Reading the interface of a minibinder for diheme cytochrome c

The surface this binder covers on diheme cytochrome c, from Pseudomonadota, is made mostly of loops, with a little helix. It offers exposed backbone, charged side chains and a few aromatic rings to a minibinder of 63 residues.

Target sequence: MTKLSKPLCALLLLAGLATQSAQADELRPAGHNATWQKECGTCHVAYPPSLLPAASWREMMNTLDRHFGTDASLEAAQAKEILNFLTANAGRRAALDRDGKPLQRITETNWFRHEHDEVPARLWKDARVKSPANCAACHQKAEAGDYSERSLRLPR

Starting binder sequence: QELSPEEKERKEAEELRQQAKEAAREFYQRMQNGDDDGDGDLKSATFYVYTSNGVYKIKVEPA

This is the structural model for those sequences.
Amino acid sequence: MTKLSKPLCALLLLAGLATQSAQADELRPAGHNATWQKECGTCHVAYPPSLLPAASWREMMNTLDRHFGTDASLEAAQAKEILNFLTANAGRRAALDRDGKPLQRITETNWFRHEHDEVPARLWKDARVKSPANCAACHQKAEAGDYSERSLRLPR
Amino acid sequence: QELSPEEKERKEAEELRQQAKEAAREFYQRMQNGDDDGDGDLKSATFYVYTSNGVYKIKVEPA
């Protein structure tokens, strides 16, 4: 039996809690940008901008010549367009390494570890997964930006 | 008709960038394809990139 969505908060709390609806913006679907989708989705799925804060995206876009071991440099106009899109849609959680520098790897964020703490440790090394960065191994519509539980299937 | 030194350097930089992109695509294909049944722990891969000036080694890691 589903809990009823009674108007318990319809009286007063919804109006007084308008500021808390801004916290849900970190989980909002990313907007679309064709240049971002094409360039950032060439090798791996284009990761949702909400998964890193703006400082992390700026650092990543400033170091594309050494993007996790490869040179993913872009022309300046494309890089500027993509950075504007990423920062406009960035997450609000800080993501810093132990030296206080912006994290660039989503799988190292505290949020990622918390959201995936129920995944058995050996599953990350399953031949159908190979890495925590392989979102599509479980999120069947990751390429379309759909990370809902409805589209979730764990390999067996 | 030989390229200037600046044109040669720019051309090699583009060759390196394109081959590095191809290496990264291959790395992620290994990660995403079910028909690569090697070790399931893909932490990195090493690729060799060839230019007119030499052979370069790169190490690709998951993003």

At the outset, the binder's first helix runs past the target's Asp71, Thr70, Thr42, Cys43 and His44 and reaches Ser131 and Asn134. A binder loop meets the target's Lys125 and Lys130, while the binder's tail lies against the target's Phe68 and Arg105.

Every structure and binding effect here is computed rather than measured. Each mutant is made from the working design, the best so far, and compared with it. Mutations always refer to binder residues.

1. How does binding shift, if at all, with Arg30→Tyr? Prediction: It shifts sharply downward. Arg30, in the binder's first helix, only grazes the target's Lys130, yet with tyrosine there the binder has no reliable modelled position on the target. So faint a contact does not explain the loss. The starting design remains the working design.

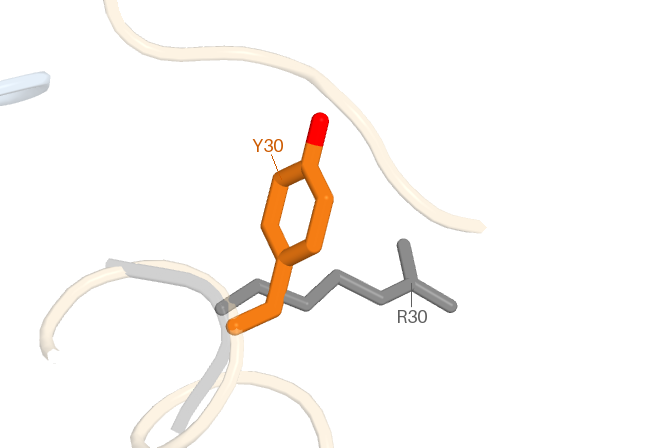
Arg30→Tyr laid onto the earlier design's pose, with the old side chain gray and the new one orange; target residues, blue in these close-ups, are too distant to be drawn here. Only one of the repeated predictions is pictured each time, with dashes for its possible hydrogen bonds; a bond that most other predictions lack is treated as absent in the text.

2. Lys59→Asp would impair recognition of the target: true? Prediction: True, and severely. Lys59, on the binder's second strand, brushes the target's Phe68 and Gly69. Aspartate reverses the charge, shortens the side chain and generally suits strands poorly, any of which might unsettle the nearby tail. No trustworthy complex emerges to tell these ideas apart, and Lys59 stays.

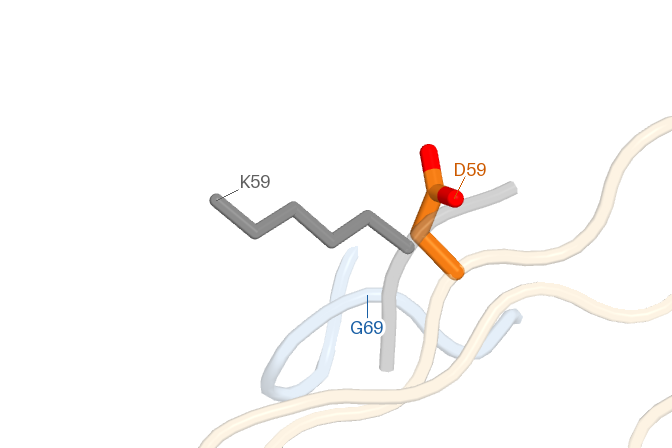
Lys59→Asp, shown with the target's Gly69.

3. Is the combination of Arg17→Gln, Met31→Gly and Glu61→Gln an upgrade over the working design? Prediction: No, it is a major downgrade. In the binder's helix, Arg17 rests against the target's Asp71, while Met31 lies on Ser131 and Asn134 and hydrogen-bonds to the latter through its backbone. In the tail, Glu61 forms a salt bridge with the target's Arg105 and a backbone hydrogen bond with Phe68. The mutations remove two charges and a hydrophobic side chain, and the binder's placement becomes uncertain. None can be blamed alone, and all are dropped.

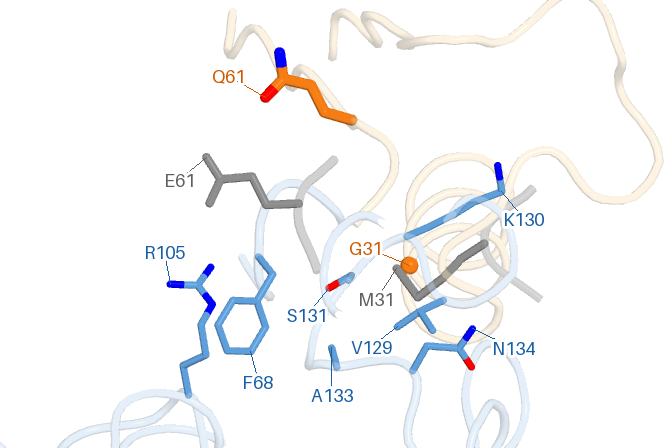
Met31→Gly and Glu61→Gln laid onto the earlier design's pose, with target residues including Phe68, Arg105, Ser131 and Asn134.

4. Assume Asp36→Gly is introduced. Does binding drop? Prediction: No, it rises. Asp36, in the binder's loop, makes only glancing contact with the target's Lys130, and glycine makes no lasting contact at all. The gain may therefore be indirect: glycine allows backbone angles that other residues find costly, and it removes one charge from a very acidic loop. This mutant becomes the working design.

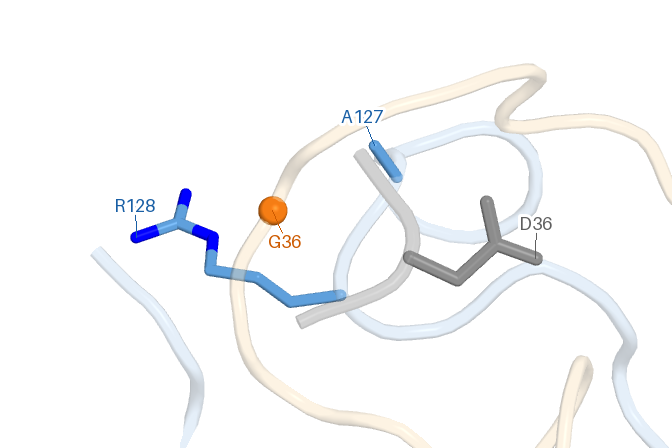
Asp36→Gly, with the old binder laid onto the new pose beside the target's Ala127 and Arg128.

5. Which way, if any, does Arg25→Glu move binding? Prediction: It moves far downward. In the working design, Arg25 extends from the helix to lie against the target's Thr42 and Cys43. Glutamate is shorter and oppositely charged, and the mutant finds no dependable fit. Arginine's reach or its charge may matter here, and it is retained.

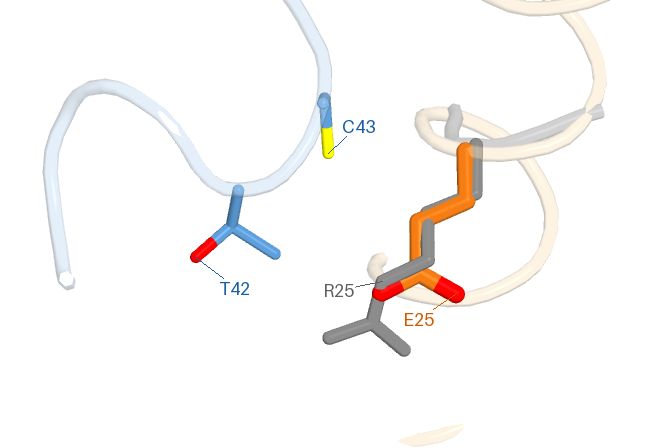
Arg25→Glu laid onto the earlier design's pose, near the target's Thr42 and Cys43.

6. Is it true that Gly36→Phe would impair recognition? Prediction: Yes, recognition would be badly impaired. Gly36 has no persistent partner on the target, but a large ring in its place leaves the whole complex in doubt. With glycine ahead of both aspartate and phenylalanine, this loop position seems to favor smallness or flexibility. Gly36 is kept.

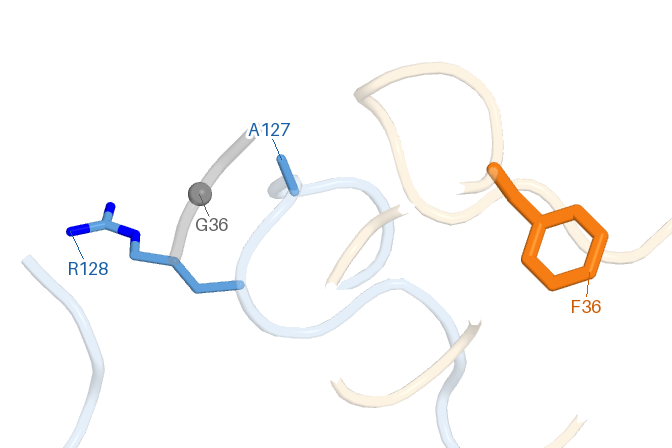
Gly36→Phe laid onto the earlier design's pose, near the target's Ala127 and Arg128.

7. Do Ala20→Pro, Gly40→Arg and Ala63→Tyr together upgrade the working design? Prediction: No, they are a steep downgrade. Ala20, in the helix, makes a backbone hydrogen bond to the target's Thr70. Gly40, in the loop, now skims the target from Trp124 to Ala127 and at Lys130, and the terminal Ala63 sits against Phe68. Proline can distort a helix, while arginine and tyrosine add bulk where there was little. The mutant cannot be placed reliably and the causes cannot be separated, so all three are discarded.

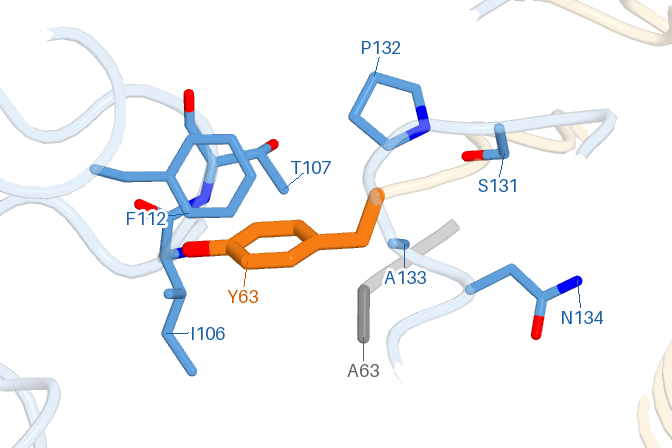
Ala63→Tyr laid onto the earlier design's pose, with target residues including Ile106, Phe112, Pro132 and Asn134.

8. Suppose Glu61→Tyr is made on its own. Does binding fall? Prediction: Yes, it falls a long way. Glu61 ties the binder's tail to the target twice, through its backbone to Phe68 and through its carboxylate to Arg105. Uncharged tyrosine cannot form that salt bridge, and no convincing arrangement is found. This suggests that the charge pair matters, which also fits mutant 3, where glutamine was among the changes. Glu61 stays.

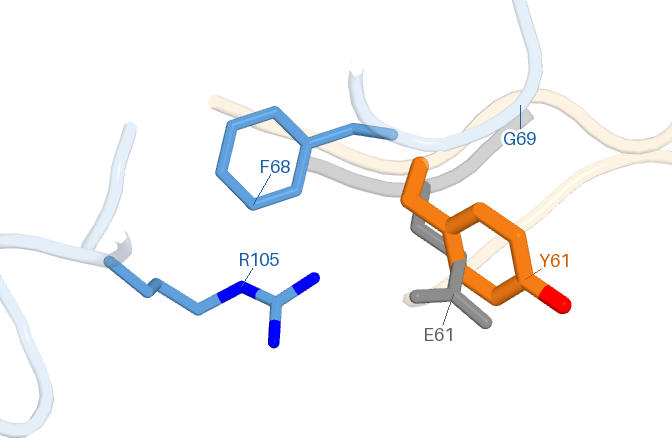
Glu61→Tyr laid onto the earlier design's pose, with the target's Phe68, Gly69 and Arg105.

9. How does binding respond to Arg25→Tyr? Prediction: It shifts strongly downward. Arginine's contact with the target's Thr42 and Cys43 gives way to a complex too uncertain to interpret. Since neutral tyrosine and acidic glutamate both fare poorly, an added negative charge cannot be the whole explanation. The position may prefer a long, flexible, positive side chain, and Arg25 remains.

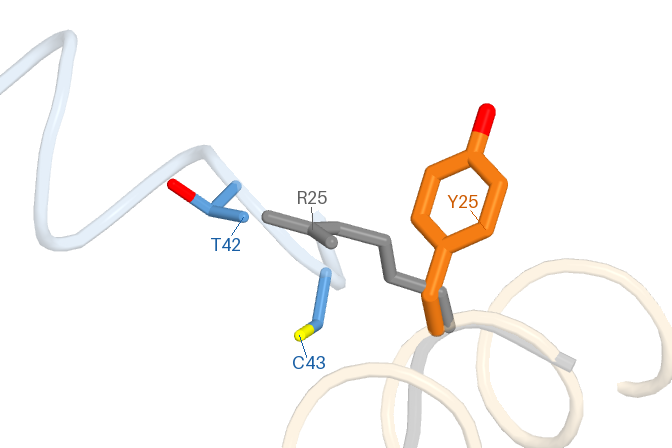
Arg25→Tyr laid onto the earlier design's pose, beside the target's Thr42 and Cys43.

10. Arg30→Lys, Gly34→Asn and Asp41→Gly would jointly impair recognition: true? Prediction: True, by a wide margin. Arg30 in the helix now makes a backbone hydrogen bond to the target's Lys130. In the binder's loop, Gly34 just reaches the target's Arg128, and Asp41 leans on Lys125. Lysine preserves the charge at position 30, but the other mutations restrict the loop at one point and strip a side chain at another. The mutant has no secure placement, no single culprit can be named, and the set is dropped.

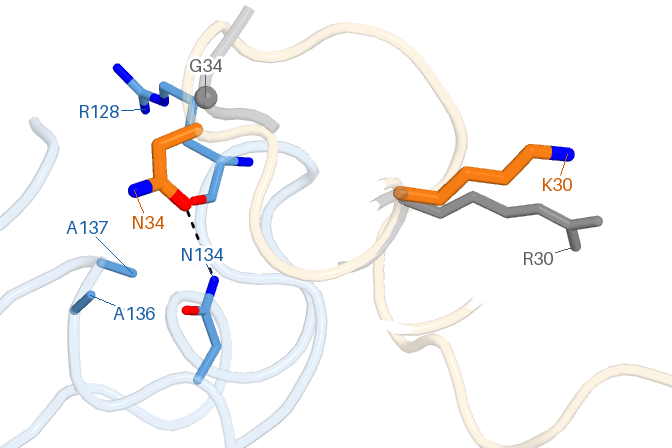
Gly34→Asn and Arg30→Lys, shown with the target's Arg128, Asn134, Ala136 and Ala137.

11. Are Gln18→Glu, Gln19→Ala and Ala20→Ser together an upgrade for binding? Prediction: Yes, they are an upgrade. All three lie in the helix, where positions 18 and 19 make no sustained target contact before or after. Ala20 offered a backbone hydrogen bond to the target's Thr70; Ser20 nestles against Thr70 and hydrogen-bonds to the backbone of Asp71. A small hydroxyl suits exposed loop backbone, making serine a plausible contributor, although its effect is not isolated from the other two. All three enter the working design.

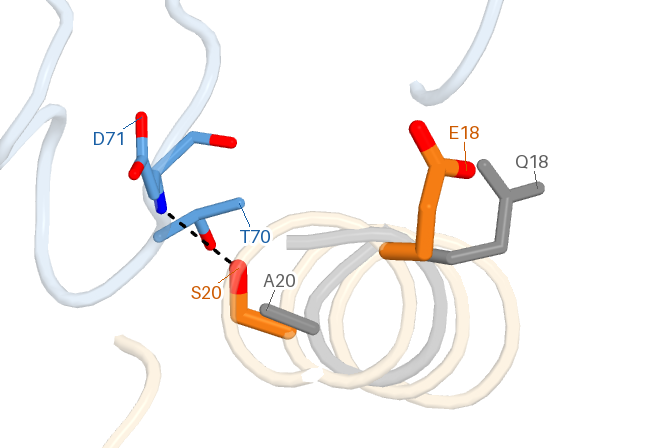
Ala20→Ser and Gln18→Glu, shown with the target's Thr70 and Asp71.

12. Assume Pro62→Trp is introduced. Does binding weaken? Prediction: Yes, it weakens greatly. Pro62, in the tail, hydrogen-bonds through its backbone to the target's Arg105. Tryptophan could in principle supply the same carbonyl, yet the mutant lacks a credible bound position. Proline's rigidity may hold the tail in shape, or the bulky ring may not fit. Pro62 is retained.

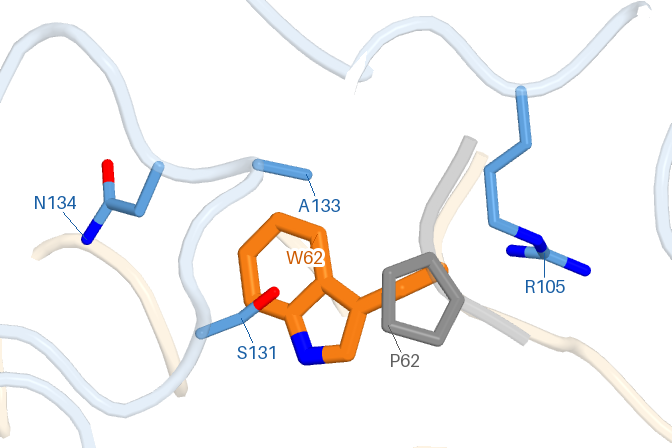
Pro62→Trp, shown with the target's Arg105, Ser131, Ala133 and Asn134.

13. Does binding shift with Leu16→Tyr, and in which direction? Prediction: It shifts upward. Leu16, in the helix, has no regular contact with the target, whereas tyrosine reaches Asp71 and lies against it. The binder's Arg17 also gains contact with the target's Ser73, while Arg30 loses its backbone hydrogen bond to Lys130. A longer, partly polar ring seems to extend the helix's coverage of this polar loop enough to outweigh that loss. Tyr16 joins the working design.

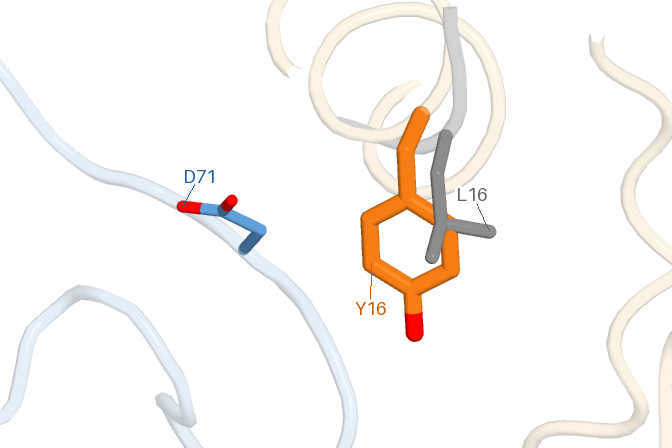
Leu16→Tyr, shown with the target's Asp71.

14. Asp41→Leu would impair recognition: true? Prediction: Not true; recognition stays about steady. Asp41, in the loop, now both touches the target's Lys125 and forms a salt bridge with it. Leucine gives up the charge pair but rests on Trp124 as well as Lys125. The binder's Gly38 gains a backbone hydrogen bond to the target's Lys130, and Asp39 bonds to the backbone of Ala127. Against that, Asp39 approaches the like-charged Asp126, and Met31 loses its hydrogen bond to Asn134. The gains and losses appear to cancel, and the working design keeps Asp41.

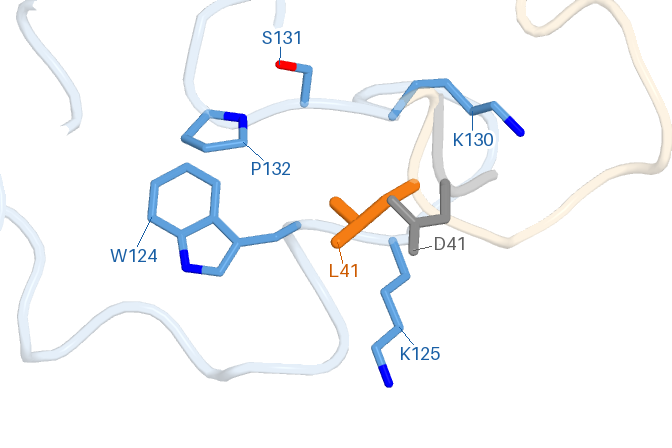
Asp41→Leu, with target residues including Trp124, Lys125 and Lys130.

15. Is Ser20→Pro an upgrade over the working design? Prediction: No, it is a large downgrade. Serine's contact with the target's Thr70 and its bond to the Asp71 backbone are replaced by a backbone hydrogen bond to Thr70. The binder's Tyr16 and Arg17 both leave Asp71, and Arg17 also leaves Ser73. A new backbone bond from the binder's Asn33 to the target's Lys130 does not compensate. Proline probably bends or displaces this part of the helix, which may also have hurt mutant 7. Ser20 stays.

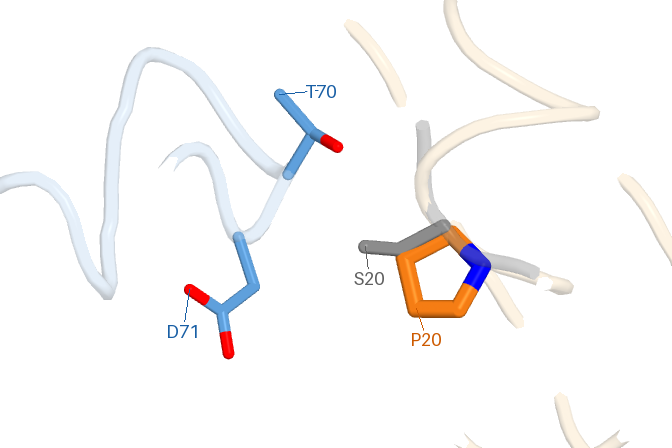
Ser20→Pro, shown with the target's Thr70 and Asp71.

16. Suppose Tyr50→Lys is made. Does binding drop? Prediction: No, it stays roughly level. Neither side chain at this position on the binder's first strand keeps any contact with the target, which may be why so different a residue is tolerated. Arg30 regains its backbone hydrogen bond to the target's Lys130 without a clear benefit. The working design keeps Tyr50.

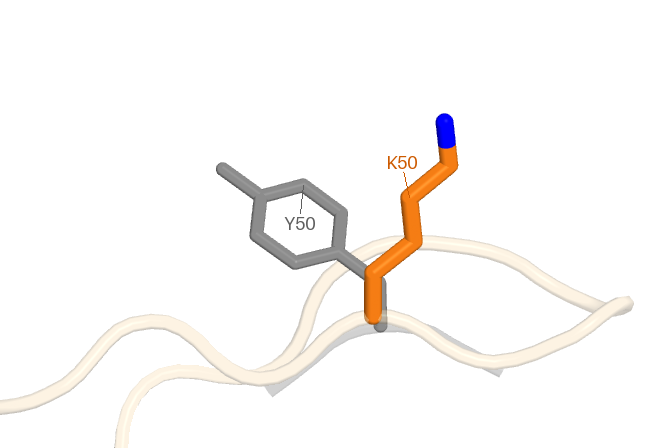
Tyr50→Lys, with no target residue close enough to be drawn.

The best design overall is mutant 13, which carries Leu16→Tyr, Gln18→Glu, Gln19→Ala, Ala20→Ser and Asp36→Gly. It is predicted to bind far better than the starting design, and its interface is modelled with confidence.

Final binder sequence: QELSPEEKERKEAEEYREASKEAAREFYQRMQNGDGDGDGDLKSATFYVYTSNGVYKIKVEPA

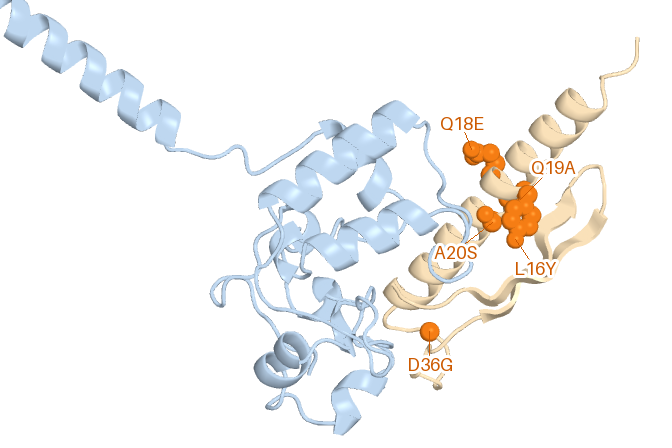
The whole final complex, with the target pale blue, the binder pale orange and the side chains that differ from the start as orange spheres.

What does this target want from a binder? Along the helix, the predictions favor close coverage of the target's Thr70, Asp71 and Ser73: a partly polar ring at binder position 16, arginine at 17, and small residues at 20 and 24, with serine at 20 able to bond to target backbone. Further along, the binder's Tyr28 covers the target's Cys43 and His44, and Met31 covers Ser131 and Asn134, although neither is varied alone.

In the binder's loop, the predictions favor glycine at 36 and accept either aspartate or leucine at 41, facing the target's Lys125. The binder's Leu42 holds the target's Lys130 through side-chain contact and a backbone hydrogen bond. In the tail, they favor acidic Glu61 and rigid Pro62 against the target's Arg105, with Glu61's backbone and Ala63 meeting Phe68.

The changes they disfavor are proline at 20, large rings at 36, 61 or 62, and the replacements tried for Arg25, Arg30 and Lys59. Those three positive residues are not among the final design's main contacts, so a small part in the modelled interface does not mean a position is free to change.